Varying an antibody Fv against bacterial rubredoxin

A loop cysteine, flanked by valine and alanine, is the most distinctive residue of this site on bacterial rubredoxin, a small iron-binding electron carrier. Around it lie nonpolar side chains and several acidic ones.

Target sequence: MVGLCRLRAYCGLAVDQQIIAMSKTPNAEDLGGKWICIVCAFVYDPVEGDPDSGIEPGTPFADIPDDWECPDCGVTKDDFEPMD

Starting Fv: VH: EVQLVQSGAEVKKPGSSVKVSCKASGGSFRNSVISWVRQAPGQGLEWMGGIWLLLDKTNYAQKFQGRVTITADESTSTAYMELSSLRSEDTAVYYCARLQLDGPQHPSWGQGTLVTVSS VL: NFMLTQPHSVSESPGKTVTISCTRSSGKFRKPFVYWYQQRPGSAPTTVIYRGDERPSGVPDRFSGSIDSSSNSASLTISGLKTEDEADYYCQSGETLLDPGVFGGGTKLTVL

Predicted starting complex, target first:
Amino acid sequence: MVGLCRLRAYCGLAVDQQIIAMSKTPNAEDLGGKWICIVCAFVYDPVEGDPDSGIEPGTPFADIPDDWECPDCGVTKDDFEPMD
Amino acid sequence: EVQLVQSGAEVKKPGSSVKVSCKASGGSFRNSVISWVRQAPGQGLEWMGGIWLLLDKTNYAQKFQGRVTITADESTSTAYMELSSLRSEDTAVYYCARLQLDGPQHPSWGQGTLVTVSS
Amino acid sequence: NFMLTQPHSVSESPGKTVTISCTRSSGKFRKPFVYWYQQRPGSAPTTVIYRGDERPSGVPDRFSGSIDSSSNSASLTISGLKTEDEADYYCQSGETLLDPGVFGGGTKLTVL
């Protein structure tokens, strides 16, 4: 039965693209986790970053410059704690 | 819709303790900051303390430090305030107020609980 | 520690505008933690302003809040006064979510 190979090849390509997409999209744990402001509860998600302040998506909290401020309340990194 | 329902009025003797409950509905209870505020008859509002459930942190006004304990039970979505060594000056309406951190950050208020301390 | 001072009472006629002040004795207001509450007799407080100038859903837009850094005061302004606005009004100023701070002494608004 020759027809099954064409469906498997098509399905195999779609699975490969899902696997590639999954491997290219790190989660927050891969990036050092989420951090929470203990003053105002703003959550820094490293997957999202803070682009309005020049912090690109995919930036771990540890890599944020020390002069960065919480976008909601203006405190420094010293007032953040890991959520994990 | 966010609602806070408090336990009923209590009459207590001086030297005893009272534990007031505040049951929350609506939203994620864990994403709450619950404050306790009291109002003596004919007087203004006075903040007593609060609990940040996600961080498991409490904070108490200095006036009440050592007499007030604020706790929460996530399984029942209920916060508690316990005030010990009651005096006649503790006669007041006790309110809980909730901030939902995953929504608009304005306090929602419970209906209040009258605690009367008399001999 | 600081104090918040409000006038004890204010009054104004229906349809007019009233402003209730809240002066902080030391330190600056932190706008995210500035609140105004309305309390009608026999009722629990309700929030009318949060984050210094924002209204909860259902609060009419004739209620507004502001902060003036030069006088170190917050203000609640109620325009188009209605008799239903007759209530006690409290400001609150805090530093964090877990330290929402002291209340002002309250202002009794009478609508004549």

Binder residues are marked HC (heavy chain) or LC (light chain), and unmarked residues belong to the target. Numbering is sequential along each chain and follows no antibody scheme. Every structure and every effect on binding here comes from computational prediction, and none is measured.

At the start, HC Trp52 lies against Ile38 and Ala41, HC Leu55 meets Ile36, HC Leu101 meets Ala41, and HC Lys57 forms a salt bridge with Glu81. LC Phe33, LC Thr96 and LC Leu97 gather around the stretch from Val39 to Ala41.

Step 1 combines HC K57N with LC R30L, and predicted binding is essentially unchanged. The Glu81 salt bridge disappears, as does the faint contact of LC Arg30 with Val39 and Val75. The pose shifts and HC Gln105 gains a hydrogen bond to the Ala41 backbone, which may help compensate. The start remains the running best.

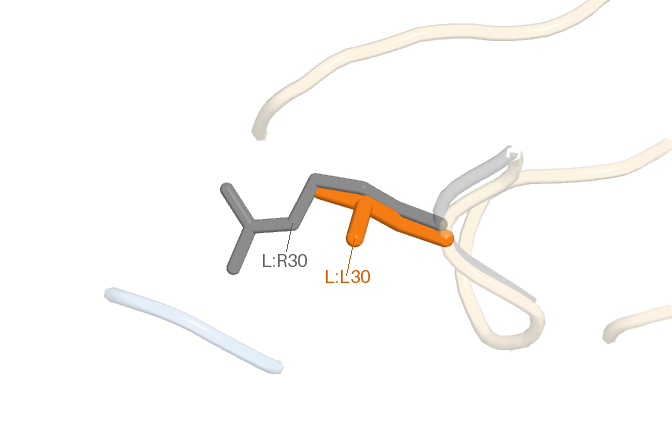
LC R30L, with the old side chain gray and the new one orange; target residues, blue in close-ups, are too distant to appear here. Here and below, any dashes link polar atoms that lie close in one sampled model; some don't hold up in repeat predictions, and the text doesn't count them.

Step 2, LC P32R with LC T96I, also leaves predicted binding about level, and neither is kept. Where proline had no steady contact, LC Arg32 hydrogen-bonds to the backbone of Cys40 and Ala41 and pairs with Asp72. LC Ile96 meets Val39 as threonine did. The shifted pose separates LC Phe33 from Val39, so gains and losses may cancel.

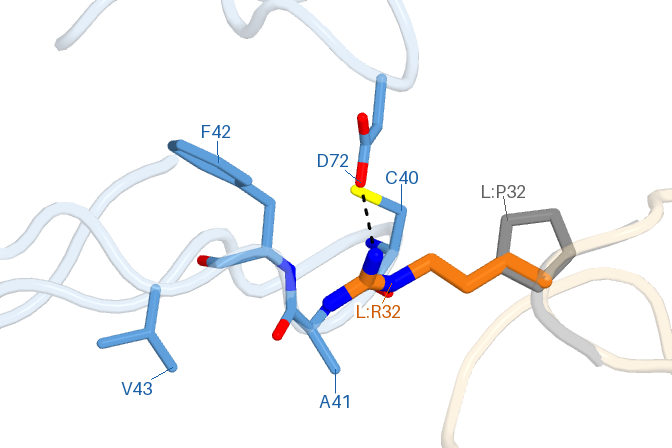
LC P32R with target Cys40, Ala41, Phe42 and Asp72.

In step 3, HC L55Y and HC L101I are predicted to impair binding. The leucines touched Ile36 and Ala41 respectively, but the variant cannot be placed reliably. Tyrosine may be too bulky, though either mutation could be responsible.

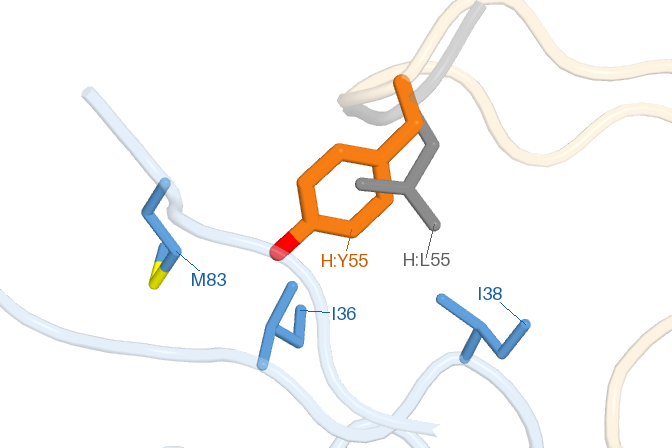
HC L55Y overlaid on the earlier pose, with target Ile36, Ile38 and Met83.

Step 4 brings HC K57R and LC L97W, and predicted binding is weaker. LC Leu97 had a backbone hydrogen bond to Val39 and rested against Cys40 and Ala41. Arginine preserves the charge facing Glu81, which casts suspicion on the large tryptophan, but there is no dependable pose to confirm this.

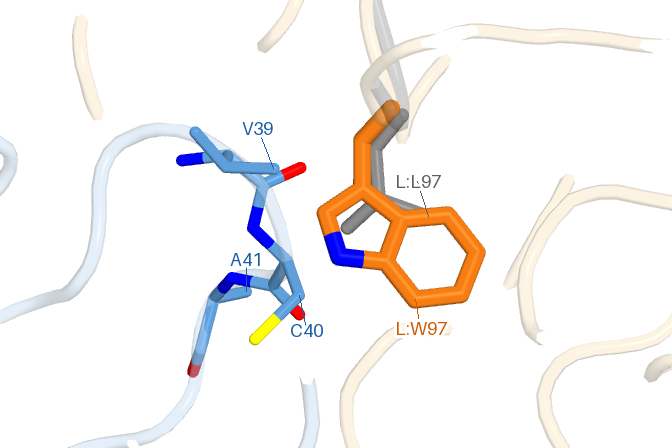
LC L97W overlaid on the earlier pose, with target Val39, Cys40 and Ala41.

In step 5, LC T96W makes little difference to predicted binding. Threonine sat against Val39, whereas tryptophan only grazes Ile38 and Val39 in a shifted pose. A larger side chain does not necessarily make more contact.

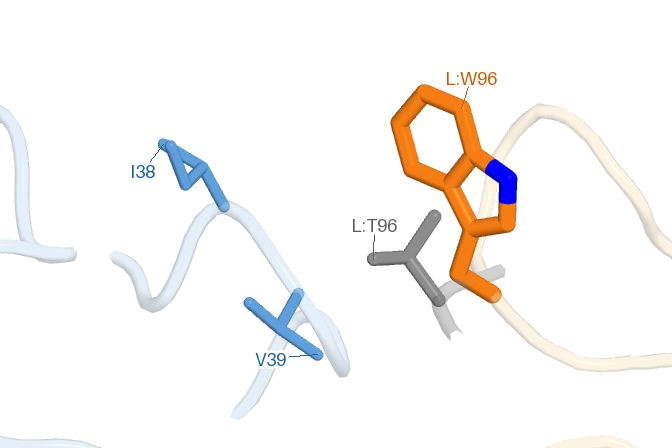
LC T96W with target Ile38 and Val39.

Step 6, HC W52Y, is neither favored nor disfavored by the calculation. As the pose moves, tyrosine gives up Ala41 but stays against Ile38 and hydrogen-bonds to its backbone. Another aromatic ring apparently serves here. The start is still the running best.

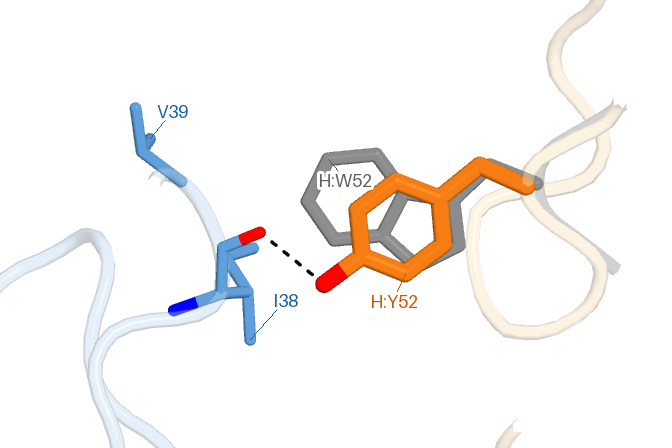
HC W52Y with target Ile38 and Val39.

Step 7 pairs HC L101V with LC L97V and is predicted to improve binding. HC Val101 keeps Ala41 and adds Ile36, while LC Val97 preserves the leucine's contacts. Elsewhere, LC Arg51 gains a salt bridge with Asp72. Shorter side chains may let the surfaces settle together, though their separate contributions are unknown. Both mutations enter the running best.

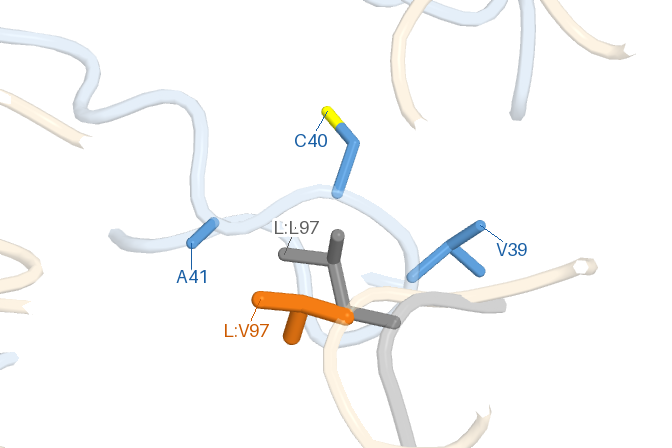
LC L97V with target Val39, Cys40 and Ala41.

With HC W52L in step 8, predicted binding is reduced. Tryptophan spanned Ile36, Ile38 and Ala41, and leucine holds none of them steadily. Given that tyrosine is tolerated, this nonpolar patch seems to need the reach and flat face of a ring.

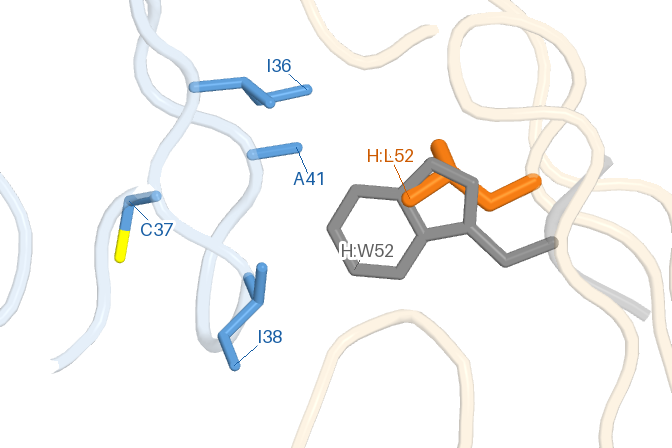
HC W52L with target Ile36, Cys37, Ile38 and Ala41.

Step 9, HC L55H, is predicted to diminish binding sharply. Leucine lay against Ile38 and Glu81, while the histidine variant has no trustworthy placement. Together with step 3, this suggests that a rigid, partly polar ring suits the spot less well than an aliphatic chain.

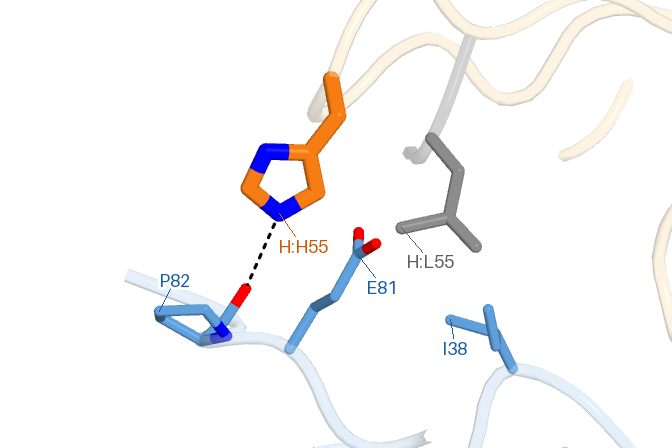
HC L55H with target Ile38, Glu81 and Pro82.

Step 10 makes LC F33Q, and predicted binding is much stronger. Phenylalanine leaned on Val39 and Cys40; glutamine instead hydrogen-bonds to the Val39 backbone. LC Arg30 and LC Pro32 also close in on Val39. Even a nonpolar loop has polar backbone groups, and the slimmer amide plausibly satisfies one while making room for its neighbors. This becomes the running best.

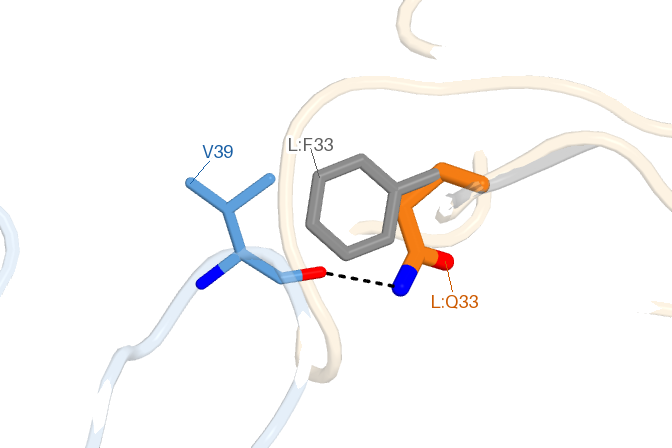
LC F33Q with target Val39.

In step 11, HC V101E with LC E95L is disfavored by the calculation. HC position 101 still meets Ala41 and LC position 95 still skims Val39, but LC Pro32 loses Cys40 and LC Val97 loses its packing against Ile38. Placing a carboxylate beside nonpolar surface may be costly, although the pairing leaves the cause open.

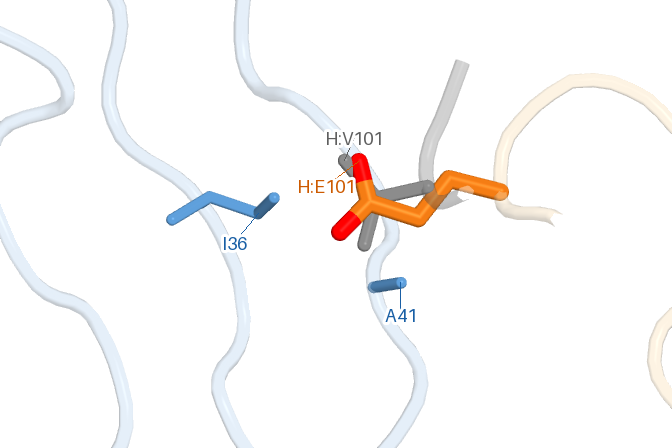
HC V101E with target Ile36 and Ala41.

Step 12 introduces LC R30S and LC R51K, with predicted binding about unchanged. Serine retains little of the Val39 contact, and lysine loses the arginine's hydrogen bond to the Cys40 backbone. New contacts, including a hydrogen bond from HC Gln105 to the Ala41 backbone, may offset this. Neither mutation is carried forward.

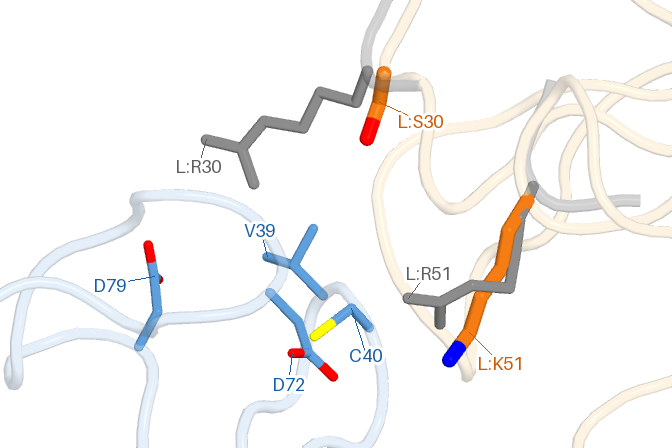
LC R30S and LC R51K with target Val39, Cys40, Asp72 and Asp79.

In step 13, HC K57N and LC T96V are predicted to impair binding severely. The Glu81 salt bridge is lost, and LC position 96 moves from Ile38 to Val39. HC K57N was also part of the neutral step 1, so either the bridge matters more in this design or the valine contributes to the loss.

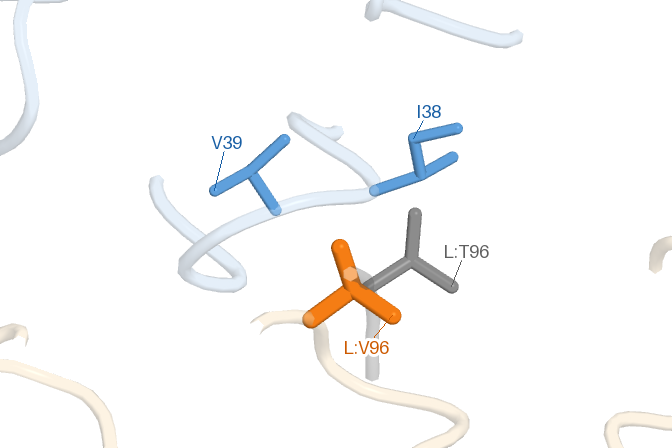
LC T96V with target Ile38 and Val39.

Step 14 joins HC L54Y to LC Q33F, and predicted binding is far weaker. HC Tyr54 keeps the Met83 contact and adds a hydrogen bond to the Asp84 backbone. LC Phe33 trades the hydrogen bond to Val39 for nonpolar contact with Val39 and Cys40. Because this undoes step 10, it is the likelier cause.

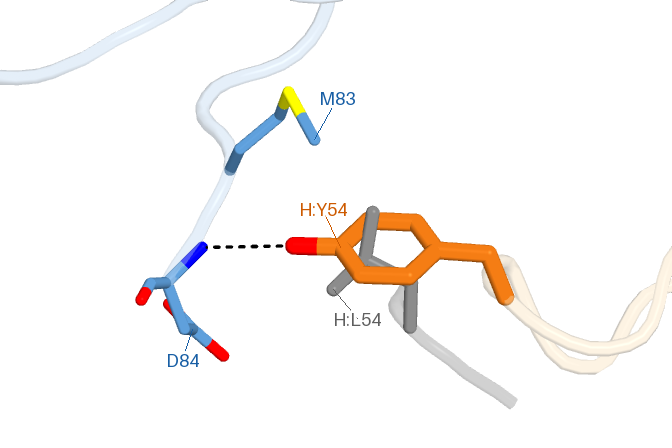
HC L54Y with target Met83 and Asp84.

With HC L54I and LC V97G in step 15, predicted binding is greatly reduced. HC Ile54 still touches Met83. In the running best, LC Val97 both rests on Ile38 and shares a backbone hydrogen bond with it, and glycine does neither. A side chain here probably helps hold the backbone in position, though the mutation is not tested alone.

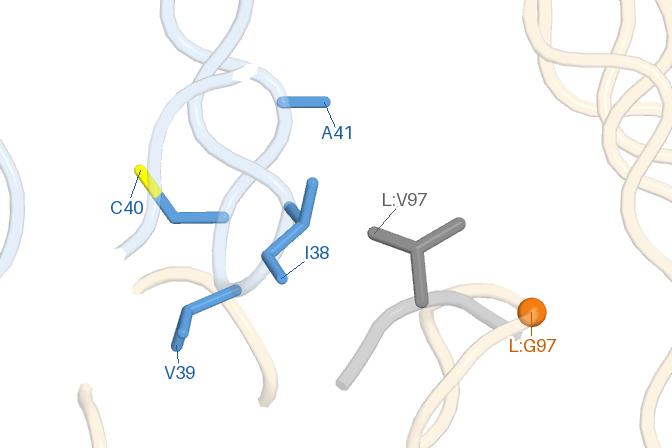
LC V97G with target Ile38, Val39, Cys40 and Ala41.

Step 16, HC Q105L with LC V97L, is predicted to boost binding. HC Gln105 only brushed Cys40 and Ala41, whereas leucine settles against Ala41 as HC Val101 leaves it. LC Leu97 keeps the backbone bond to Ile38 and covers Ile38, Val39 and Ala41. Fuller nonpolar coverage may explain the joint gain, and both mutations are kept.

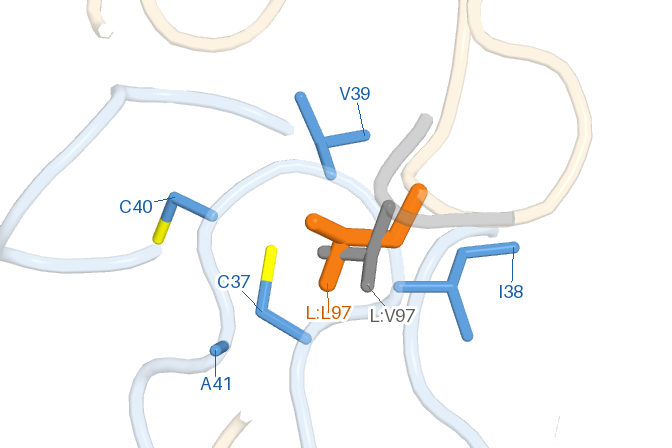
LC V97L with target residues Cys37 through Ala41.

This design is the best overall, with far stronger predicted binding than the start and a confidently modelled interface. It carries HC L101V, HC Q105L and LC F33Q, while LC position 97 is back to leucine.

Final Fv: VH: EVQLVQSGAEVKKPGSSVKVSCKASGGSFRNSVISWVRQAPGQGLEWMGGIWLLLDKTNYAQKFQGRVTITADESTSTAYMELSSLRSEDTAVYYCARLQVDGPLHPSWGQGTLVTVSS VL: NFMLTQPHSVSESPGKTVTISCTRSSGKFRKPQVYWYQQRPGSAPTTVIYRGDERPSGVPDRFSGSIDSSSNSASLTISGLKTEDEADYYCQSGETLLDPGVFGGGTKLTVL

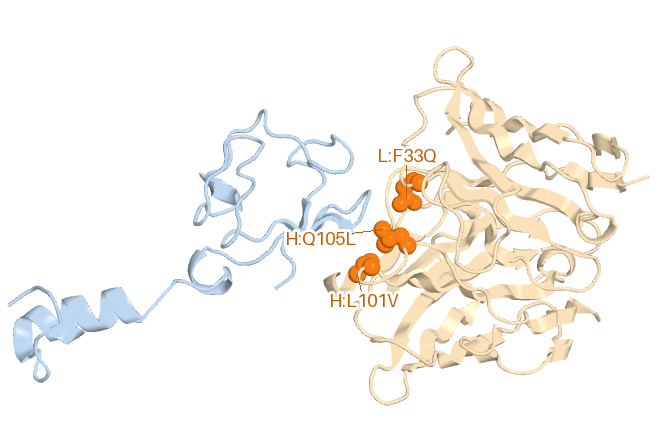
The whole final complex, with the target pale blue, the binder pale orange and side chains that differ from the start as orange spheres.

The predictions favor a binder that covers the nonpolar side chains from Ile36 to Ala41 while hydrogen-bonding to their backbone. The clearest preference is glutamine over phenylalanine at LC 33, facing the Val39 backbone. They also favor an aromatic ring at HC 52 and leucine at HC 55. On the weaker evidence of paired mutations, they favor leucine or valine at LC 97, valine at HC 101, leucine at HC 105, and lysine at HC 57 opposite Glu81. They argue against leucine at HC 52 and polar rings at HC 55 and, more tentatively, against glutamate at HC 101 and glycine or tryptophan at LC 97.